# Exploring nanobody mutations against a cupin domain-containing protein

The target is a bacterial cupin domain-containing protein: MTSAYMQYPTGLDFCPLLEGLERDHCQCPHWGYVIEGSIRVNYEDGTEEVVGAGEIYYWPSGHTVFVEEAVKMVEFSPHDQMSQVLAHVVGKL

The starting nanobody, numbered sequentially along its chain: QVQLVESGGGLVQAGGSLRLSCAASGSDFDFFAAGWYRQAPGKQRELVAAIFSDGFDRYADSVKGRFTLSRDNAKNTVYLQMNSLKPEDTAVYYCNVFPGDSYWGQGTQVTVSS

Modelled complex:
Amino acid sequence: MTSAYMQYPTGLDFCPLLEGLERDHCQCPHWGYVIEGSIRVNYEDGTEEVVGAGEIYYWPSGHTVFVEEAVKMVEFSPHDQMSQVLAHVVGKL
Amino acid sequence: QVQLVESGGGLVQAGGSLRLSCAASGSDFDFFAAGWYRQAPGKQRELVAAIFSDGFDRYADSVKGRFTLSRDNAKNTVYLQMNSLKPEDTAVYYCNVFPGDSYWGQGTQVTVSS
């Protein structure tokens, strides 16, 4: 497991950054806590949720995210899966 | 907002070396990943190398063993050491960070003559 403190700006959209991964979604599960802001998660089945400040979340395999309001958050993920996703995201910049 | 400035490019003979610098200025150089990219005329920009906040790094297959990333947090600077340069490495080199503002700088030209 790895942990990260993350700050994402308003409007950051992971959909184009995740293209090319399995089914064009992040397959790395995430557990975390949103300190500030809000983030919308979309799942492969078309459902979505919005996680706001003070809320704990679990995002299973098969998700994309969009930052609705600039977030500060702490997130926990399997190290090897997270590293692979991040390398892919950086390559899509 | 972070402003990134690439420098260190130039003209060099094949087999030579260059060291590129990516200096950050502005309010915060707090990123999860930093990367070097290059774009040759008529081609899409490609990732050359990336370094992550946990110290993990990745390199394109075409540069493995020849290029090395490093980071100097005290100077808010990421470096790309390029050794054993080939004409195929000729391109404009850019740096970027993730998460970032999705803006690219002017880059720094690297030209490798045969």
């Amino acid at each position: 497991m790895t942990s990260a403190y993350m700050q994402y700006p308003t409007g950051l959209d992971f959909c184009p950054l995740l293209e090319g991964l399995e089914r064009d979604h992040c397959q790395c599960p995430h557990w975390g806590y949103v300190i500030e802001g809000s983030i919308r998660v979309n799942y492969e089945d078309g459902t979505e949720e919005v996680v706001g400040a003070g809320e704990i979340y679990y995002w299973p395999s098969g998700h994309t995210v969009f930052v609705e309001e600039a977030v500060k958050m702490v997130e926990f993920s399997p190290h090897d899966q997270m590293s692979q996703v991040l390398a892919h995201v950086v390559g899509k910049l | 907002q972070v402003q990134l400035v690439e420098s260190g490019g130039g003209l060099v003979q094949a087999g030579g070396s260059l060291r590129l610098s990516c200096a950050a200025s502005g309010s915060d150089f707090d990123f999860f990943a930093a990367g070097w990219y290059r774009q040759a005329p008529g081609k899409q920009r490609e990732l050359v190398a990336a370094i992550f906040s946990d110290g993990f790094d990745r390199y394109a297959d075409s540069v493995k063993g020849r290029f090395t990333l490093s980071r100097d947090n005290a100077k808010n600077t990421v470096y790309l050491q390029m050794n054993s340069l080939k004409p195929e490495d000729t391109a404009v080199y850019y740096c970027n960070v993730f998460p970032g503002d999705s803006y690219w700088g002017q880059g720094t030209q690297v030209t490798v003559s045969s």

All structures here are predictions, and every effect on binding is computed from their interfaces rather than measured.

## Val52, His54 and Trp99

Problem: How does the nanobody fare with valine in place of Phe52 and histidine in place of Asp54 in CDR2, plus tryptophan in place of Pro99 in CDR3?

Solution: Computed binding goes down, so the starting design remains the current lead. Originally, Phe52 rests against the target's helical Leu86 and Val90, and Pro99 against its Tyr8 and Pro9. The variant cannot be placed reliably, and no single mutation can be blamed.

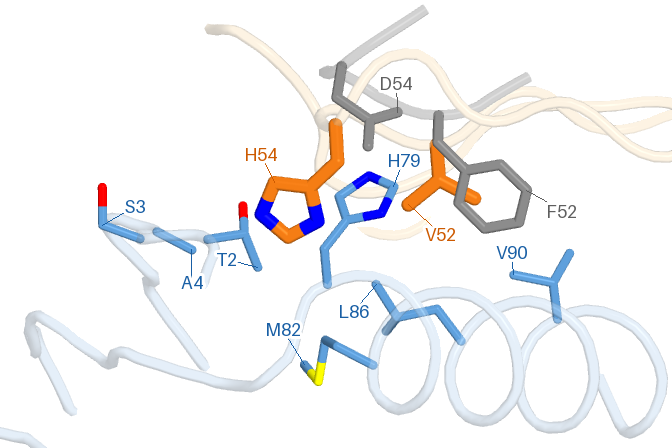
Histidine in place of Asp54 and valine in place of Phe52, overlaid on the earlier pose near target Thr2, Leu86 and Val90, with old side chains gray, new ones orange and target residues blue. Dashes in these pictures mark polar contacts in a single prediction; only those that persist from model to model count as bonds in the text.

## Ser28, Asn52 and Tyr98

Problem: What follows from serine in place of Asp28 in CDR1, asparagine in place of Phe52 and tyrosine in place of Phe98 in CDR3?

Solution: Computed binding falls, and the mutations are dropped. Asp28 has no stable contact, but Phe98 lies among the target's Leu12, Phe14, Leu17, Val89 and Leu93. Added polarity may suit the hydrophobic surroundings of positions 52 and 98 poorly, though no dependable pose shows this.

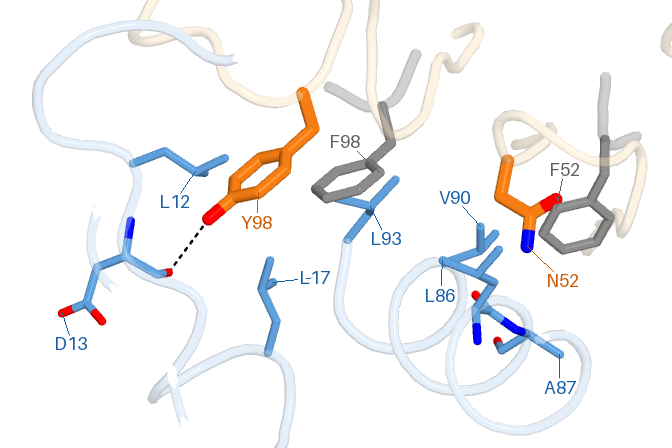
Tyrosine in place of Phe98 and asparagine in place of Phe52, near target Leu17, Leu86 and Val90.

## Ile52 and Leu98

Problem: What happens with isoleucine in place of Phe52 and leucine in place of Phe98?

Solution: Computed binding holds about level, and the current lead stays. Ile52 keeps the target's Leu86 and Val90 and adds Val89, while Leu98 meets only Leu17, Lys92 and Leu93. The nanobody shifts, losing hydrogen bonds from its Asp30 to target Gln7 and from its Tyr37 to the target's Val90 backbone. Its Phe32 now reaches target Leu12, Leu17 and Val89, perhaps compensating.

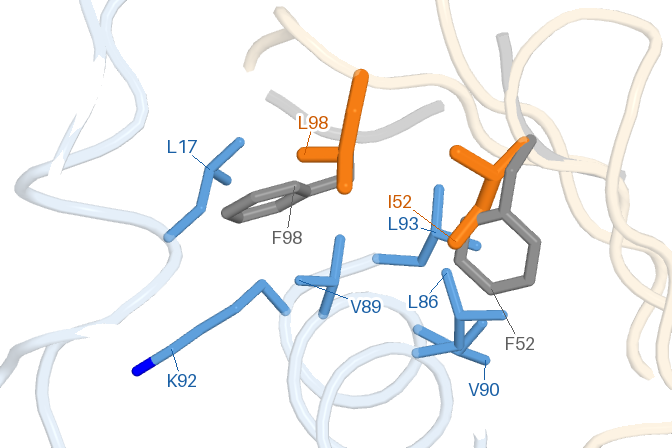
Leucine in place of Phe98 and isoleucine in place of Phe52, with the old binder overlaid on the new pose near target Leu17, Val90 and Leu93.

## Leu32 and Leu98

Problem: What if leucine in place of Phe98 comes with leucine in place of Phe32 in CDR1?

Solution: This pair lowers computed binding and is discarded. Phe32 normally touches the target's Ala4 and Leu86. No convincing pose emerges, but shrinking both side chains may leave too little hydrophobic surface to cover the site.

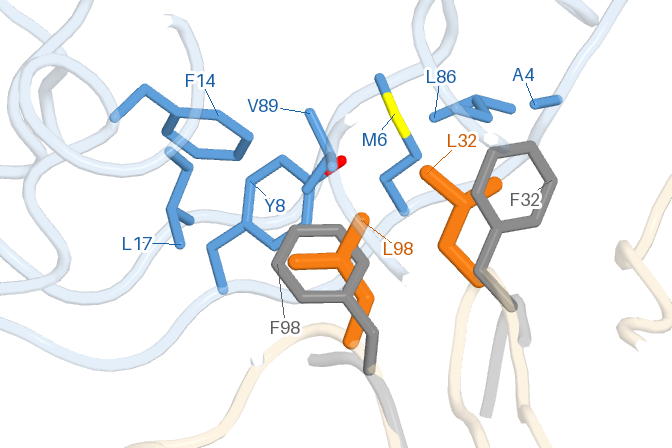
Leucine in place of both Phe98 and Phe32, near target Ala4, Phe14 and Leu86.

## Leu52, Phe97 and Arg98

Problem: What is the effect of leucine in place of Phe52, phenylalanine in place of Val97 and arginine in place of Phe98?

Solution: Computed binding is about unchanged, so the current lead stands. Leu52 preserves contact with target Leu86 and Val90, Phe97 finds no steady partner, and Arg98 retains only target Leu93. The pose shifts and the same two hydrogen bonds disappear. The binder's Phe32 settles on target Leu12, Phe14 and Leu17, possibly standing in for the missing ring.

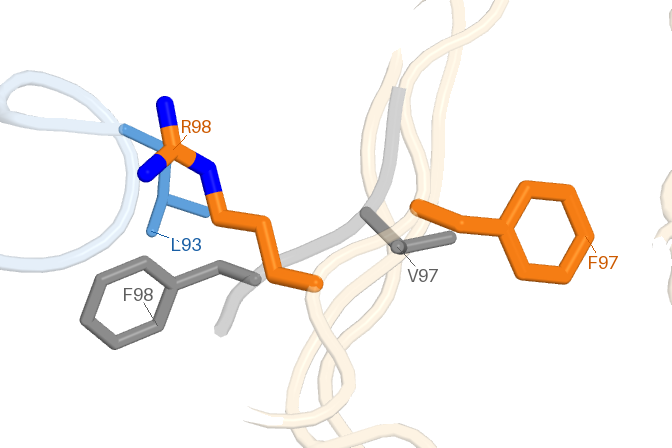
Arginine in place of Phe98 and phenylalanine in place of Val97, with the old binder overlaid on the new pose beside target Leu93.

## Gly98, Glu99 and Asp100

Problem: How does CDR3 respond to glycine in place of Phe98, glutamate in place of Pro99 and aspartate in place of Gly100?

Solution: Computed binding drops, and the variant is set aside. Its placement is uncertain, but it removes the side chains that meet the target's hydrophobic patch and its Tyr8 and Pro9. Two acidic groups, costly to bury, probably offer little in exchange.

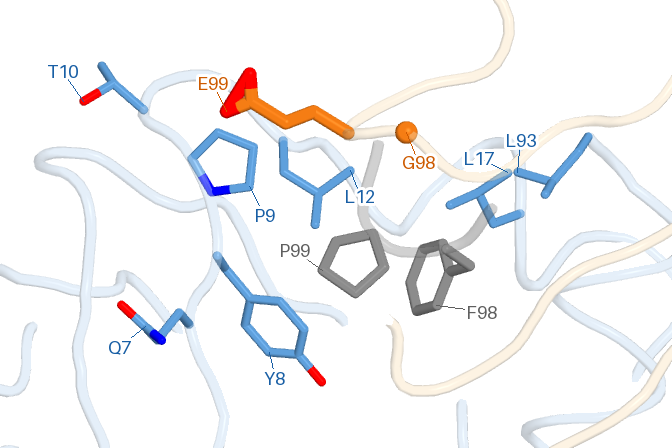
Glycine in place of Phe98 and glutamate in place of Pro99, overlaid on the earlier pose near target Tyr8, Pro9 and Leu17.

## Pro52 and Leu99

Problem: What comes of proline in place of Phe52 and leucine in place of Pro99?

Solution: Computed binding goes down, and neither mutation is kept. Proline restricts the backbone, so adding one to CDR2 and removing one from CDR3 could reshape both loops. The predicted complex is too uncertain to confirm this.

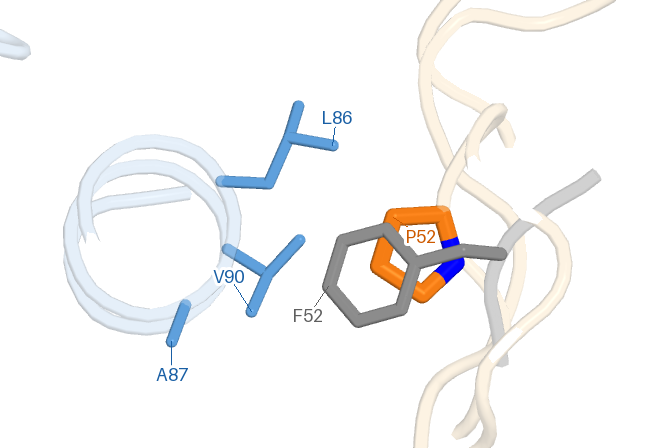
Proline in place of Phe52, near target Leu86, Ala87 and Val90.

## Phe54

Problem: What does phenylalanine in place of Asp54 do on its own in CDR2?

Solution: Computed binding goes up sharply, making this variant the current lead. Aspartate has no steady partner, whereas the ring lies against the target's Thr2 and Leu86. Bridging a strand and a helix with a nonpolar group apparently outweighs the lost contact between binder Phe52 and target Val90.

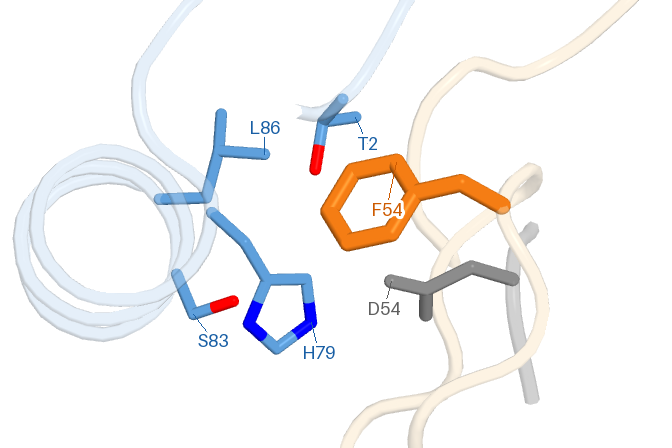
Phenylalanine in place of Asp54, near target Thr2, His79, Ser83 and Leu86.

## Ile32, Tyr56 and Leu58

Problem: With Phe54 carried forward, what happens with isoleucine in place of Phe32 and, in CDR2, tyrosine in place of Phe56 and leucine in place of Arg58?

Solution: Computed binding rises, and all three join the current lead. Phe56 touches only target His79, while Tyr56 adds Thr2, Met82 and Leu86. Arg58 meets only target Ala87, while Leu58 adds Ser83 and Leu86. Ile32 trades the target's Ala4, Met6, Met82 and Leu86 for Tyr8, and binder Phe54 moves from target Thr2 onto Ala4 and Met6. Broader coverage by CDR2 may explain the gain, but the mutations' contributions cannot be separated.

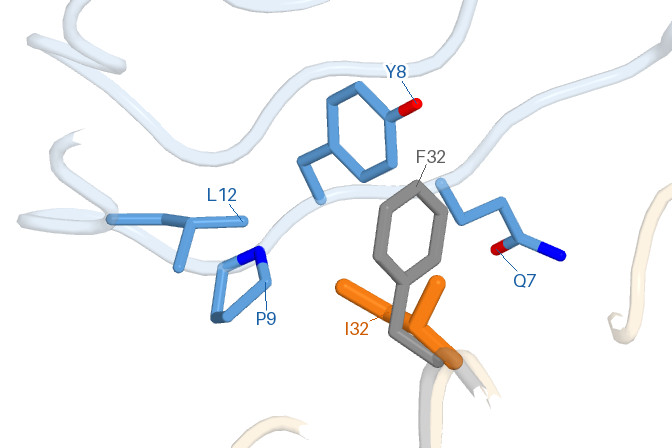
Isoleucine in place of Phe32, with the old binder overlaid on the new pose near target Tyr8 and Pro9.

## Ser50, Arg52 and Arg56

Problem: How does CDR2 fare with serine in place of Ala50 and arginine in place of both Phe52 and Tyr56?

Solution: Computed binding falls steeply, and the current lead stays. Ala50 only grazes target Val90, but the two rings together cover Met82, Leu86 and Val90, among other target residues. Charged groups probably suit that surface badly, although the variant gives no trustworthy pose.

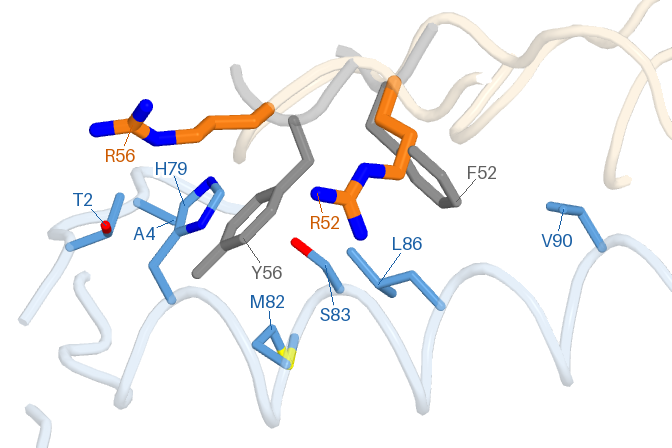
Arginine in place of both Tyr56 and Phe52, overlaid on the earlier pose near target Met82, Leu86 and Val90.

## Pro58

Problem: What changes with proline in place of Leu58?

Solution: Computed binding declines, so leucine stays. Leucine spans the target's Ser83, Leu86 and Ala87, whereas proline just brushes Ala87. The nanobody shifts, and its Phe54 loses target Ala4, Met6 and Tyr8. Gains elsewhere, including the restored hydrogen bond from Asp30 to target Gln7, seem insufficient.

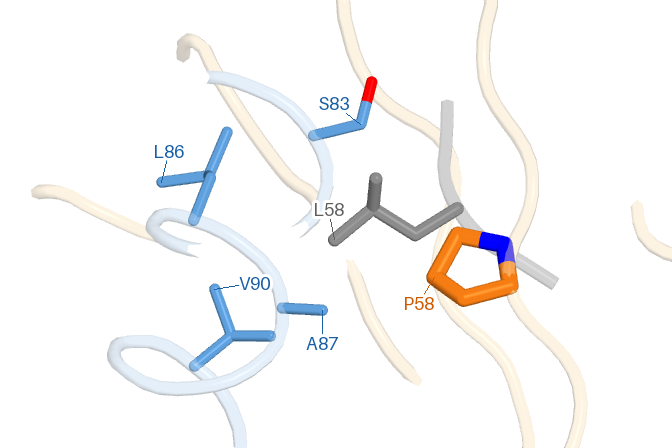
Proline in place of Leu58, near target Ser83, Leu86 and Ala87.

## Tyr33

Problem: What is the result of tyrosine in place of Ala33 in CDR1?

Solution: There is a large drop in computed binding, and alanine is retained. Alanine hardly reaches target Val90, while tyrosine presses on Val90 and Leu93. However, binder Tyr37 loses its hydrogen bond, Leu58 loses target Ser83, and Phe98 loses target Val89. The added bulk seems to disturb the surrounding fit.

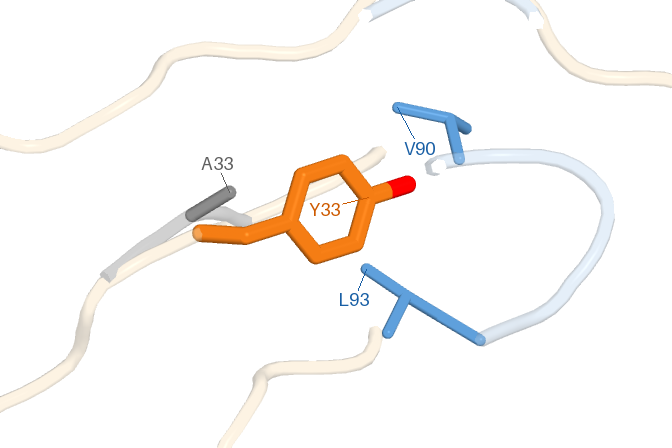
Tyrosine in place of Ala33, beside target Val90 and Leu93.

## Asp58

Problem: How does aspartate in place of Leu58 compare?

Solution: Computed binding goes down, leaving the current lead intact. The short, charged side chain only skims target Ala87. Binder Phe52 loses target Val90 and Phe54 loses Met6 and Tyr8, although Asp30 regains its hydrogen bond. Together with the proline variant, this suggests that leucine's nonpolar reach along the helix matters.

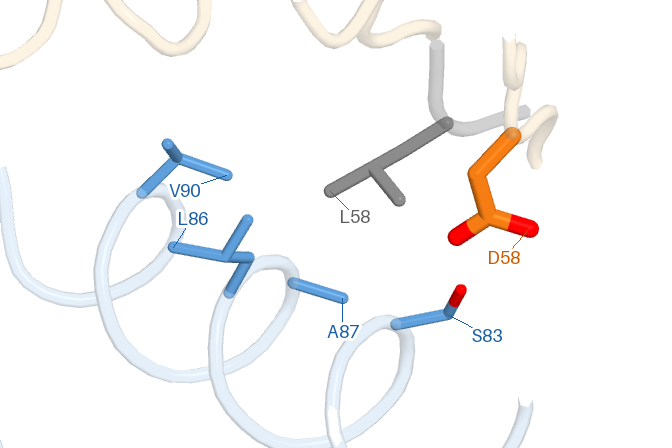
Aspartate in place of Leu58, near target Ser83, Leu86 and Ala87.

## Trp98 and Ser99

Problem: What do tryptophan in place of Phe98 and serine in place of Pro99 do in CDR3?

Solution: Computed binding goes up, and both enter the current lead. By this stage Phe98 touches target Leu12, Leu17, Val89 and Leu93; tryptophan keeps these and recovers Phe14. Position 99 makes only glancing contact before and after. The larger ring plausibly fills the patch better, but serine's effect on the loop may also contribute.

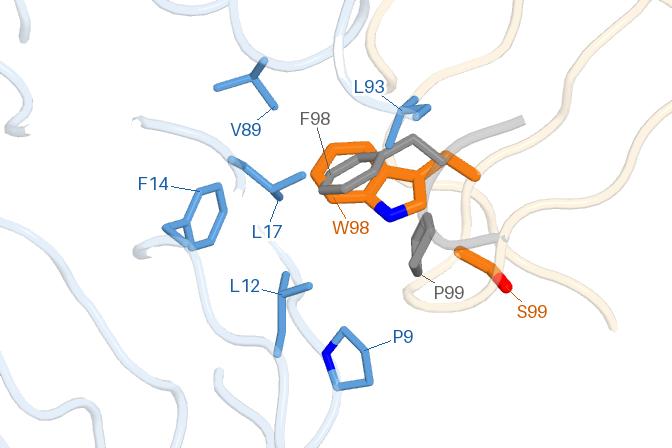
Tryptophan in place of Phe98 and serine in place of Pro99, near target Pro9, Phe14 and Leu17.

## Leu52, Phe58 and Asp100

Problem: What follows from leucine in place of Phe52, phenylalanine in place of Leu58 and aspartate in place of Gly100?

Solution: Computed binding plunges, and none is kept. Without a reliable pose, contacts cannot explain why. Leu52 is tolerated in an earlier combination, so crowding at position 58 or a charge near target Pro9 and Leu12 may be responsible.

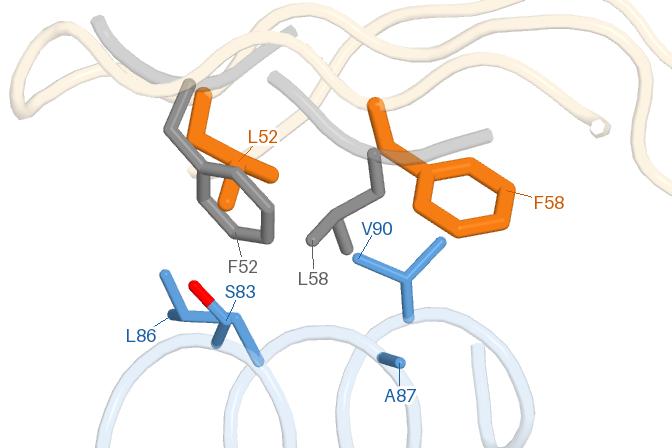
Phenylalanine in place of Leu58 and leucine in place of Phe52, near target Leu86, Ala87 and Val90.

## Val54

Problem: What happens with valine in place of Phe54?

Solution: Computed binding goes down markedly, so phenylalanine remains. The ring reaches the target's Ala4, Met6, Tyr8 and Leu86, while valine keeps only Ala4 and Met6. Being hydrophobic appears insufficient without the size to span strand and helix.

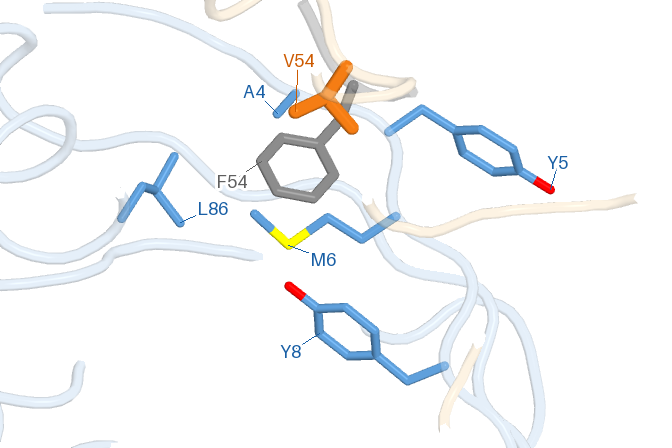
Valine in place of Phe54, near target Ala4, Met6, Tyr8 and Leu86.

## Trp52

Problem: How does tryptophan in place of Phe52 fare?

Solution: Computed binding stays about the same, and the current lead keeps phenylalanine. Tryptophan preserves contact with target Leu86 and Val90, adds Val89 and forms a hydrogen bond to the Leu86 backbone. Binder Ile32 also gains target Pro9, and Ala50 gains Val90. The contacts do not explain why these additions bring no clear benefit.

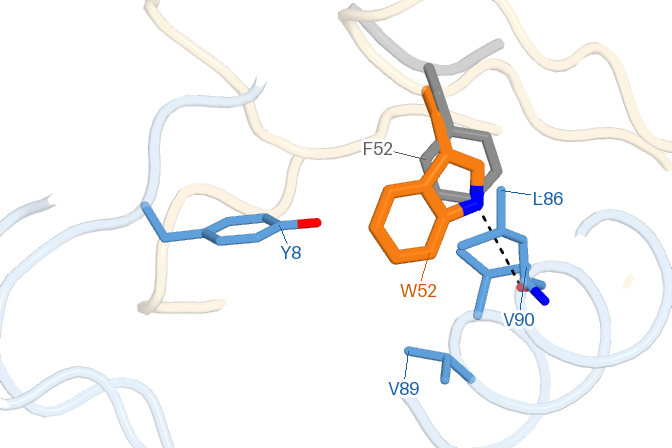
Tryptophan in place of Phe52, near target Leu86, Val89 and Val90.

## What the predictions favor

The best design carries Ile32, Phe54, Tyr56, Leu58, Trp98 and Ser99. Its interface is confidently predicted, and its computed binding is far above that of the start.

Final sequence: QVQLVESGGGLVQAGGSLRLSCAASGSDFDFIAAGWYRQAPGKQRELVAAIFSFGYDLYADSVKGRFTLSRDNAKNTVYLQMNSLKPEDTAVYYCNVWSGDSYWGQGTQVTVSS

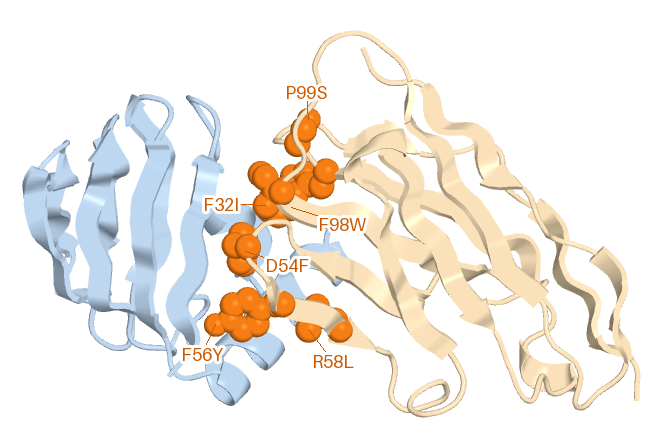
The whole final complex, with the target pale blue, the binder pale orange and side chains that differ from the start as orange spheres.

The predictions favor broad hydrophobic coverage of the target's helix around Leu86 and Val90 and the neighboring strand. The clearest preferences are a large ring at binder position 54, bridging the two, and leucine at 58, lying along the helix. Tyr56 by target His79 and Met82, Ile32 on target Tyr8, and Trp98 in the patch around target Phe14 also carry the interface, though each is supported only in combination.

Position 52 accepts several sizeable nonpolar side chains, depending on the accompanying mutations. In the framework, Leu47 rests on target Val90 and Tyr37 forms a hydrogen bond to its backbone.

The predictions disfavor bulk at 33, a small side chain at 54, and proline or aspartate at 58. Less certainly, they disfavor paired charges at 52 and 56 or an acidic CDR3 stripped of its ring at 98.